# Mutating an antibody Fv against Gar1

The target is the H/ACA RNA-protein complex protein Gar1 from a Nitrososphaeria archaeon.

Target sequence: MGAEHAGEILKREELEPLGELFRLLPRTGVLRGNKMPELGEEVYTKDGRSIGYVSDVFGPINGFYIVVRLTSELQELERGSILYRKAGRGQPDPRTPA

Starting Fv, with heavy (HC) and light (LC) chains each numbered sequentially: VH: EVQLVESGGGLVQPGRSLTLSCGASGFTFSSDYMHWVRQAPGKGLEWVSGIDQDGSNTGYADSVKGRFIISRDNAKNSLYLHMRSLTAEDTALYYCAKLYAYSLEKPVDTDYWGQGTLVTVSS VL: QSVLTQPPSVSAAPGQKVAISCSGSTSNIGAMLVSWYQQFPGTAPKLLLYDDDKRASGIPDRFSGSKSGTSATLGITGLQTGDEAVYFCSTIDMRLRARLFGGGTKLTVL

Predicted complex (target, then binder):
Amino acid sequence: MGAEHAGEILKREELEPLGELFRLLPRTGVLRGNKMPELGEEVYTKDGRSIGYVSDVFGPINGFYIVVRLTSELQELERGSILYRKAGRGQPDPRTPA
Amino acid sequence: EVQLVESGGGLVQPGRSLTLSCGASGFTFSSDYMHWVRQAPGKGLEWVSGIDQDGSNTGYADSVKGRFIISRDNAKNSLYLHMRSLTAEDTALYYCAKLYAYSLEKPVDTDYWGQGTLVTVSS
Amino acid sequence: QSVLTQPPSVSAAPGQKVAISCSGSTSNIGAMLVSWYQQFPGTAPKLLLYDDDKRASGIPDRFSGSKSGTSATLGITGLQTGDEAVYFCSTIDMRLRARLFGGGTKLTVL
Repeated sequence: MGAEHAGEILKREELEPLGELFRLLPRTGVLRGNKMPELGEEVYTKDGRSIGYVSDVFGPINGFYIVVRLTSELQELERGSILYRKAGRGQPDPRTPA
Repeated sequence: EVQLVESGGGLVQPGRSLTLSCGASGFTFSSDYMHWVRQAPGKGLEWVSGIDQDGSNTGYADSVKGRFIISRDNAKNSLYLHMRSLTAEDTALYYCAKLYAYSLEKPVDTDYWGQGTLVTVSS
Repeated sequence: QSVLTQPPSVSAAPGQKVAISCSGSTSNIGAMLVSWYQQFPGTAPKLLLYDDDKRASGIPDRFSGSKSGTSATLGITGLQTGDEAVYFCSTIDMRLRARLFGGGTKLTVL
């Protein structure tokens, strides 16, 4: 790359944890988390930089396993890192009440 | 003291239906994923079904898909397994379980299992 | 029959050690985290290890876990007659989108 990517950078208060990265593949990360995300939802690093989007989710088994398509060449991702979503994402559970 | 108590097992003819219940106490039931795991006599463990905290999402093993329905009632701290079109291959001890699940916010807990309820499908 | 393959039985003398293998594939052990369970006759299974190598609460450190490639191993040292039980591996399969259990390994302490 000839230049660093310039993208939206969220502030810390705009982030909430999505899951722990436990598997890192070429262009793909797999997270484990406790809440169902939306497909296509943007995923951020701790410093607020967009790293990709939710491409698949499966569960419930022992939580949700969240597949992230990595769209950035950010190179500092490691297993054990927490990845984030926008804070205050509404309606994480839109199911009909009784 | 965590307790999971299964009930509703028994002897049933092939093709019939049966509903299993599990009463939970000693933990915040509505905060946990719940599972049914079965074990045929003298055999290994088979995961049957799982359900998330509010019942919005469910999963099933291929062997029971389309025949079994998992549900929960968080107000009653109860888990259910509605079994239809039973065959002899469904004969097993059925466990209600809270299996280990990763938590971003809470200390790792352990598993809790009930004692099981026996379902026998026989002519 | 079981997608996760374990030897049907292993045995060793008190005080010795054993290793119980669990063989899977790239879509399960190779991709996901492994748990191990202990089951005594007539009782429910009990979680021993989770996340490949972490011990559940109250499990002594003579129980250990490791993983290499598509295989996982439960190690037990200082065998006691009270360790005689069936041991199951368990993991998630990404392709099947399901929890799997191995066929179980009966440990005899002689």

All structures and binding outcomes here are computed, not measured.

## HC Y100K + LC M94Q

In this model, HC Y100K + LC M94Q appears to leave the Fv far worse at binding Gar1. HC Y100 hydrogen-bonds to target R32, whereas the lysine only grazes target N62. LC Q94 still rests on target F58, but is more polar than methionine. Either change could be costly, and the starting Fv remains the working design.

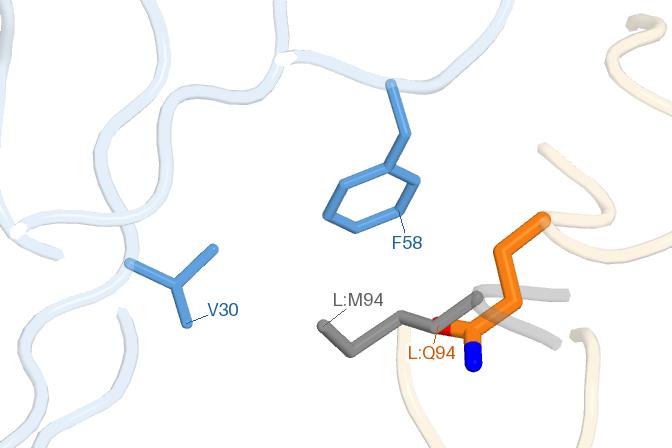
LC M94Q is shown with the old side chain gray, the new one orange, and target V30 and F58 blue. Here and below, any dashes link polar atoms that lie close in one sampled model; the text goes by what most predictions agree on, which may be fewer bonds.

## LC M32L + LC D51E

From what the model says, LC M32L + LC D51E likely diminishes binding sharply. LC M32 lies against target F22, F58 and Y65, and the shorter, branched leucine misses F58. LC E51 keeps the salt bridge to target R32, though its extra length may fit less comfortably.

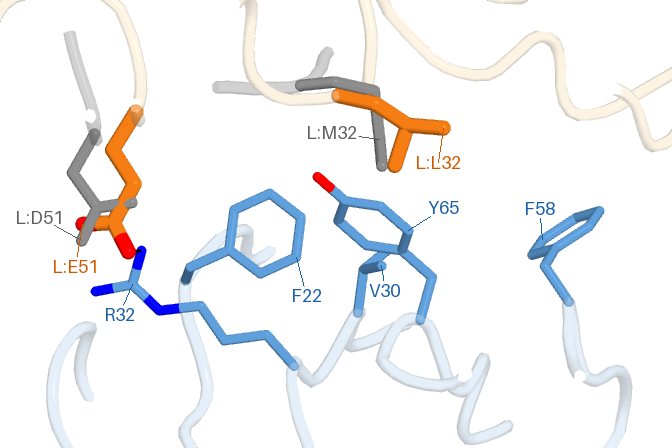
LC M32L + LC D51E is shown with target F22, R32, F58 and Y65.

## HC G50L + LC R97F

In simulations of the complex, HC G50L + LC R97F is predicted to bind less favorably than the working design. Both new side chains contact target I61, but LC F97 cannot make the arginine's salt bridge to target D56 or its hydrogen bond to the target V57 backbone. HC Y33 and HC H35 also lose hydrogen bonds to the target backbone. The added nonpolar contact apparently does not repay these losses.

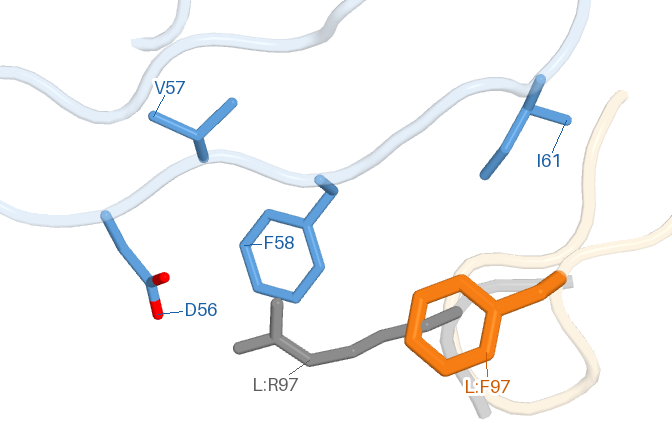
LC R97F is shown with target D56, V57, F58 and I61.

## HC S31K + LC I92V

In this model, HC S31K + LC I92V appears to improve binding, and the mutant becomes the working design. HC 31 has no stable target contact before or after. LC V92 keeps the isoleucine's contacts with target I61 and Y65 and adds target F58. The smaller side chain may settle better into this hydrophobic patch, although neither mutation is tested alone.

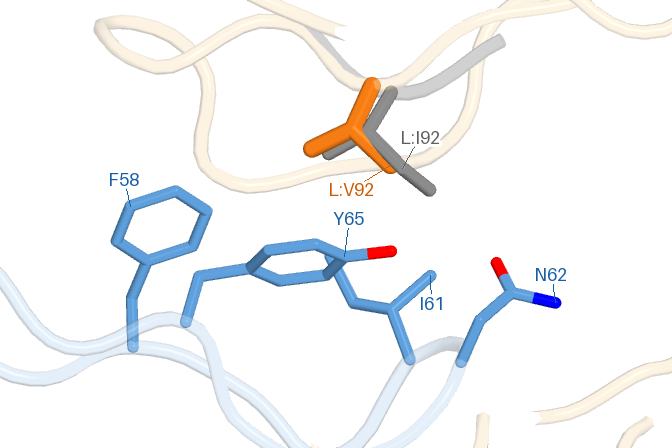
LC I92V is shown with target F58, I61, N62 and Y65.

## HC N57S + LC A31Q

The model suggests that HC N57S + LC A31Q greatly diminishes binding. HC S57 still meets target P60 and F64, but HC D52 loses contact with the latter. LC Q31 skims target F22 and R23, as alanine does, and also target L25. These small shifts do not explain so large a drop.

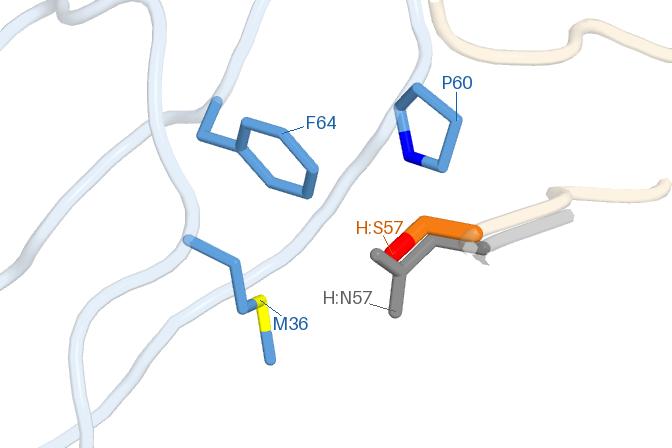
HC N57S is shown with target M36, P60 and F64.

## HC N57G + HC T58D + LC D51E

The HC N57G + HC T58D + LC D51E mutant is computed to bind far less favorably than the working design. Removing the HC N57 side chain reduces packing against target P60 and F64 to a graze of P60, while HC 58 stays peripheral. LC E51 still pairs with target R32, but that arginine loses its hydrogen bond to HC Y100 and now has the positive LC K54 nearby. Lost packing and charge repulsion may both contribute.

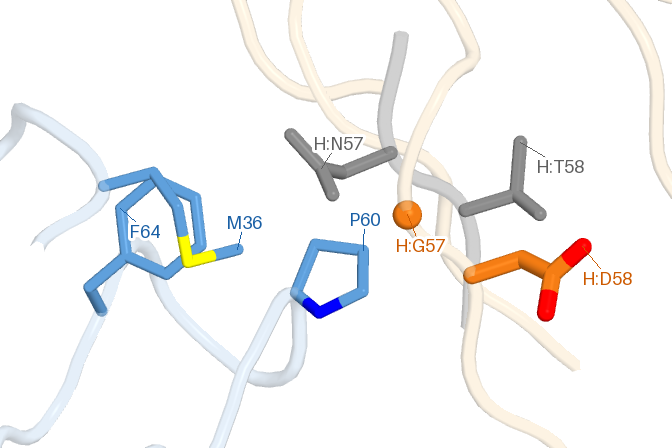
HC N57G + HC T58D is shown with target M36, P60 and F64.

## HC T58P + LC M32L

As modelled, HC T58P + LC M32L appears to leave the Fv worse at binding. HC 58 hardly reaches the target as either residue. LC L32 again keeps target F22 and Y65 but misses F58, suggesting that methionine's flexible length suits this aromatic cluster. A backbone effect of the proline remains possible.

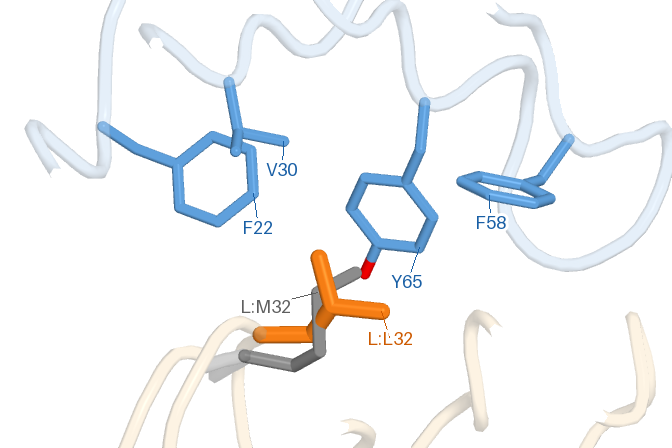
LC M32L is shown with target F22, F58 and Y65.

## HC Y102E + LC L33V + LC D51Q

According to the model, HC Y102E + LC L33V + LC D51Q likely weakens binding severely. The mutant cannot be placed reliably, so its contacts are unknown. In the working design, HC Y102 lies against target E20 and R32, LC L33 meets target F22, and LC D51 pairs with target R32. Plausibly, the mutations put an acid beside an acid, shorten a hydrophobic contact and remove a salt bridge.

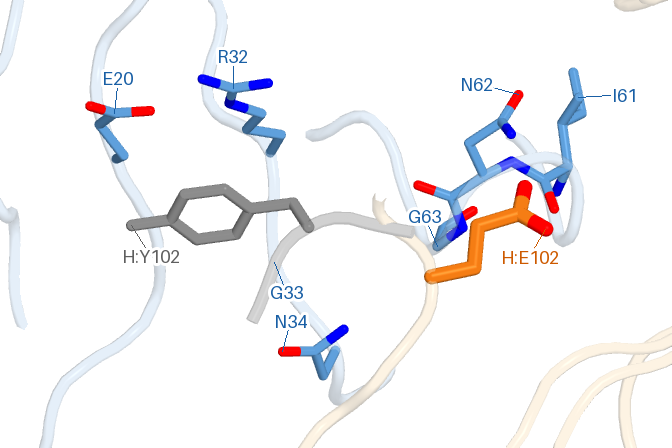
HC Y102E, laid onto the earlier design's pose, is shown with target E20, R32 and N34.

## HC Y33F + LC A31R + LC A98P

In simulations, HC Y33F + LC A31R + LC A98P is predicted to bind much less favorably than the working design. HC Y33 hydrogen-bonds to the target N34 backbone and covers target P60, G63 and F64; here the phenylalanine retains only P60. LC R31 reaches target L25, and LC P98 loses a faint contact with target I61. The cost could come from reduced packing, added charge near target R23, or a proline constraining CDR-L3.

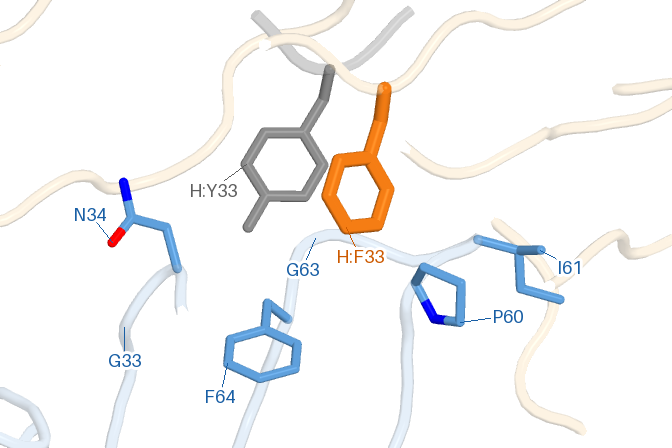
HC Y33F is shown with target N34, P60, G63 and F64.

## HC N57D + HC G59Y + HC L104P

In this model, HC N57D + HC G59Y + HC L104P appears to make binding far worse. No trustworthy arrangement of the complex emerges. Beforehand, HC N57 rests on target P60 and F64, HC G59 skims target P60, and HC L104 covers target P17 and G19. A charge against nonpolar residues, added bulk and a stiffened CDR-H3 are all possible causes.

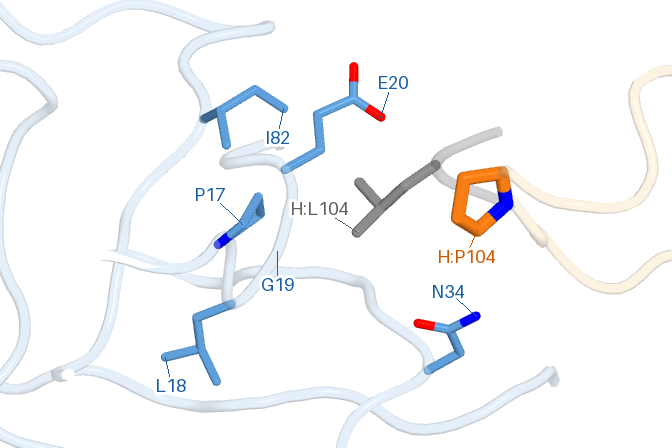
HC L104P is shown with target P17, G19, N34 and I82.

## LC M94A + LC R99M

From what the model says, LC M94A + LC R99M likely enhances binding, and both mutations join the working design. LC A94 still contacts target F58 despite its size. LC 99 trades a hydrogen bond to target N62 for packing against target I61 and N62, and HC N57 gains target M36. An uncharged side chain may better suit target I61, but the two mutations' effects cannot be separated.

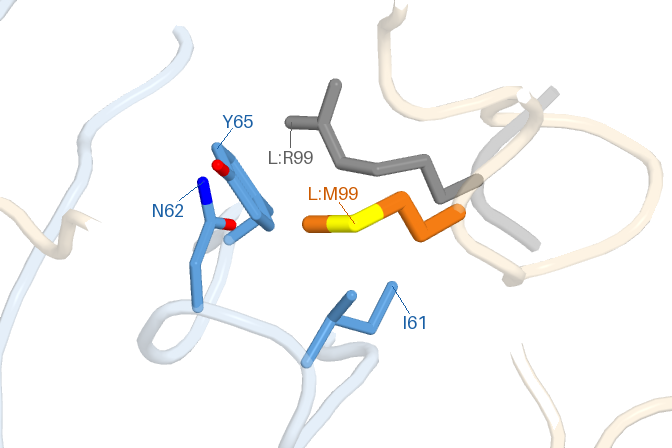
LC R99M is shown with target I61, N62 and Y65.

## HC Y33F + HC S103D + HC L104M

In the simulated complex, HC Y33F + HC S103D + HC L104M is predicted to bind more favorably than the working design, and replaces it. HC F33 loses the hydrogen bond to target N34, but this time packs against target N34, P60, G63 and F64, while HC Q53 bonds to the N34 backbone. The hydroxyl thus seems dispensable when the ring stays seated.

HC M104 keeps target P17 and gains the hydrophobic target I82, giving up target G19 and a backbone hydrogen bond to target N34. HC D103, like serine, only brushes target N34. No single mutation can be credited.

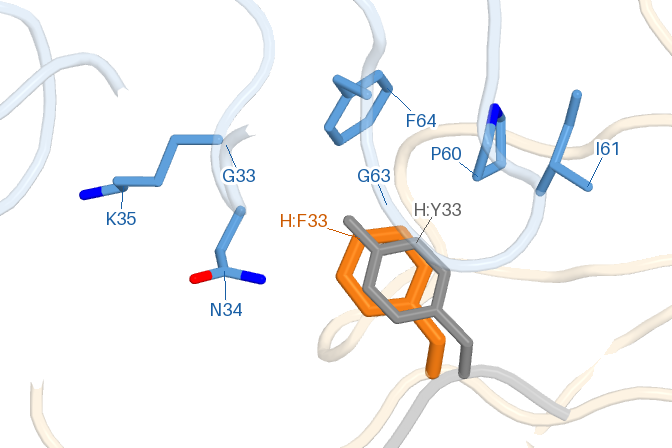
HC Y33F is shown with target N34, K35, P60, G63 and F64.

## HC A101H + HC E105Q

In this model, HC A101H + HC E105Q appears to leave binding no better or worse, so the working design stands. HC H101 contacts target N62 as alanine does, and HC 105 makes no lasting contact in either form. The larger side chain at HC 101 seems to fit without adding anything.

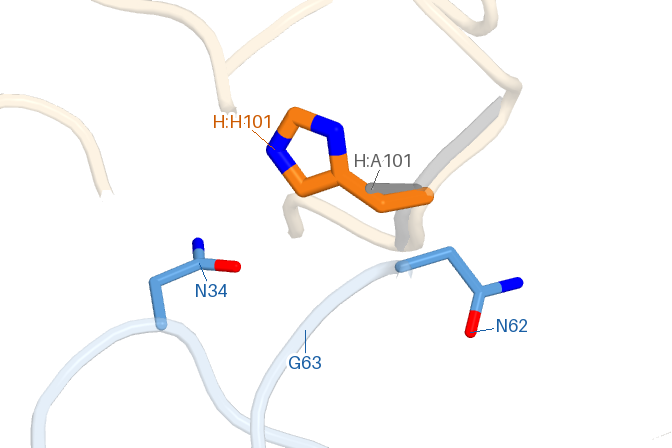
HC A101H is shown with target N34, N62 and G63.

## HC Y100T + HC D103E + LC R97L

The model indicates that HC Y100T + HC D103E + LC R97L likely diminishes binding greatly. With no dependable structure for the mutant, only the old contacts offer clues. Threonine is probably too short to replace the HC Y100 hydrogen bond to target R32, and leucine cannot reproduce the polar bonds from LC R97 to target D56 and V57. HC D103 has only a marginal contact with target N34 to lose.

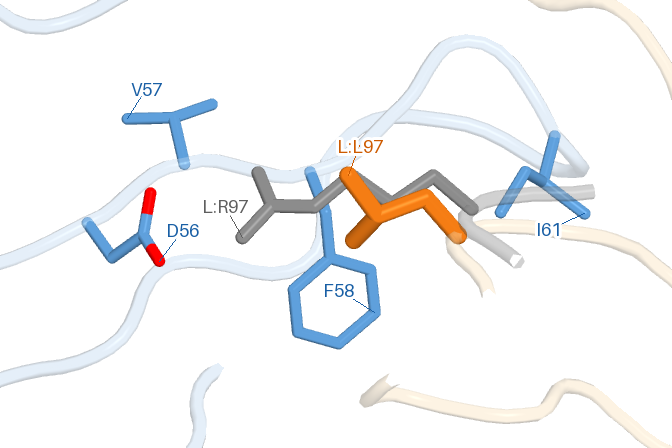
LC R97L is shown with target D56, V57, F58 and I61.

## HC Y102F + LC A94E

From simulations, HC Y102F + LC A94E is expected to bind about as favorably as the working design and is not carried forward. HC F102 preserves the packing against target E20 and R32 and the backbone hydrogen bond to target N34, none of which needs a hydroxyl. LC E94 keeps target F58 and adds a salt bridge to target R23, perhaps offset by the cost of stripping water from the charges.

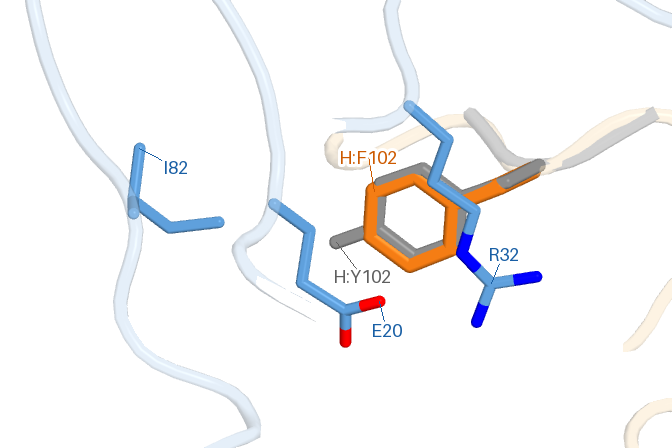
HC Y102F is shown with target E20, R32 and I82.

## HC G59L + LC A31R + LC D93S

As modelled, HC G59L + LC A31R + LC D93S appears to worsen binding. HC L59 gains contact with target G59 and I61, but HC W47 loses target I61, and HC H35 and LC M99 lose packing against target N62. The leucine may displace this target loop. LC R31 swaps alanine's packing against target R23 for scattered glancing contacts, while LC 93 still only skims target F58.

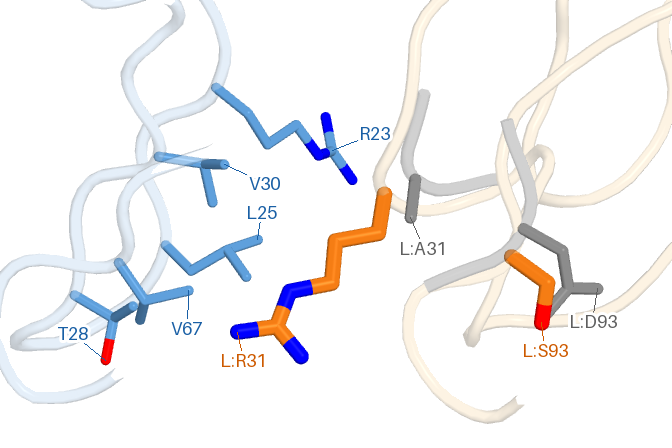
LC A31R + LC D93S is shown with target R23, L25, T28 and V30.

## HC A101Y + HC Y102R

From what the model says, HC A101Y + HC Y102R likely has little effect on binding, and the working design is unchanged. HC Y101 keeps target N62 and adds target N34. HC R102 still lies along target E20 and R32 but loses its backbone hydrogen bond to target N34. Its new salt bridge to target E20 may be balanced by repulsion from target R32.

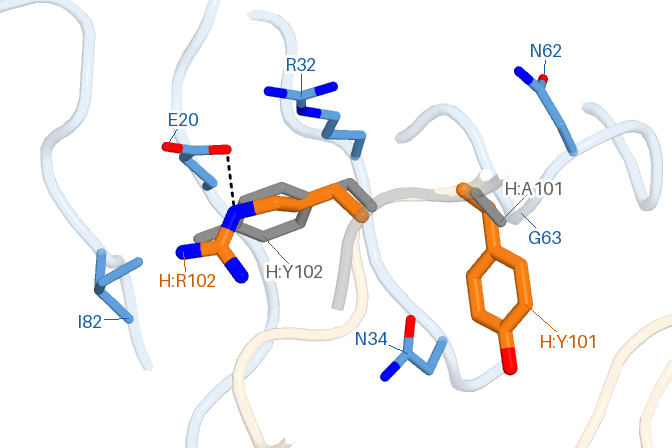
HC A101Y + HC Y102R is shown with target E20, R32, N34 and N62.

## HC S31K + HC Y33F + HC S103D + HC L104M + LC I92V + LC M94A + LC R99M

The best design overall carries these seven mutations. It is predicted to bind far better than the starting Fv, with a confidently modelled interface.

Final sequence: VH: EVQLVESGGGLVQPGRSLTLSCGASGFTFSKDFMHWVRQAPGKGLEWVSGIDQDGSNTGYADSVKGRFIISRDNAKNSLYLHMRSLTAEDTALYYCAKLYAYDMEKPVDTDYWGQGTLVTVSS VL: QSVLTQPPSVSAAPGQKVAISCSGSTSNIGAMLVSWYQQFPGTAPKLLLYDDDKRASGIPDRFSGSKSGTSATLGITGLQTGDEAVYFCSTVDARLRAMLFGGGTKLTVL

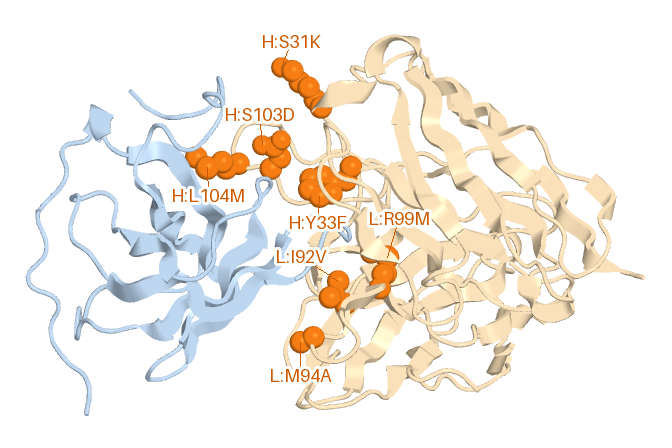
The whole final complex is shown with Gar1 pale blue, the Fv pale orange, and side chains that differ from the start as orange spheres.

## What Gar1 wants from a binder

Every mutant combines mutations, so these preferences are inferences. The predictions favor well-fitted nonpolar side chains over target F22, F58, I61 and Y65: methionine at LC 32 and LC 99, and compact valine at LC 92, with alanine sufficient at LC 94. Around target P60 and F64, they favor an aromatic ring at HC 33 and asparagine at HC 57, with HC H35 bonding to the target I61 backbone. A flexible hydrophobic residue at HC 104 suits target P17 and I82.

They also favor keeping the polar anchors: HC Y100 and LC D51 at target R32, and LC R97 at target D56 and V57. HC 101 tolerates larger residues, and HC 102 accepts tyrosine, phenylalanine or arginine along target E20 and R32.

Changes to avoid, each seen only in mutants predicted to bind worse, include replacing those anchors or HC N57, leucine at LC 32, an acid at HC 102, bulk at HC 50, HC 59 or LC 31, and new prolines in the binding loops.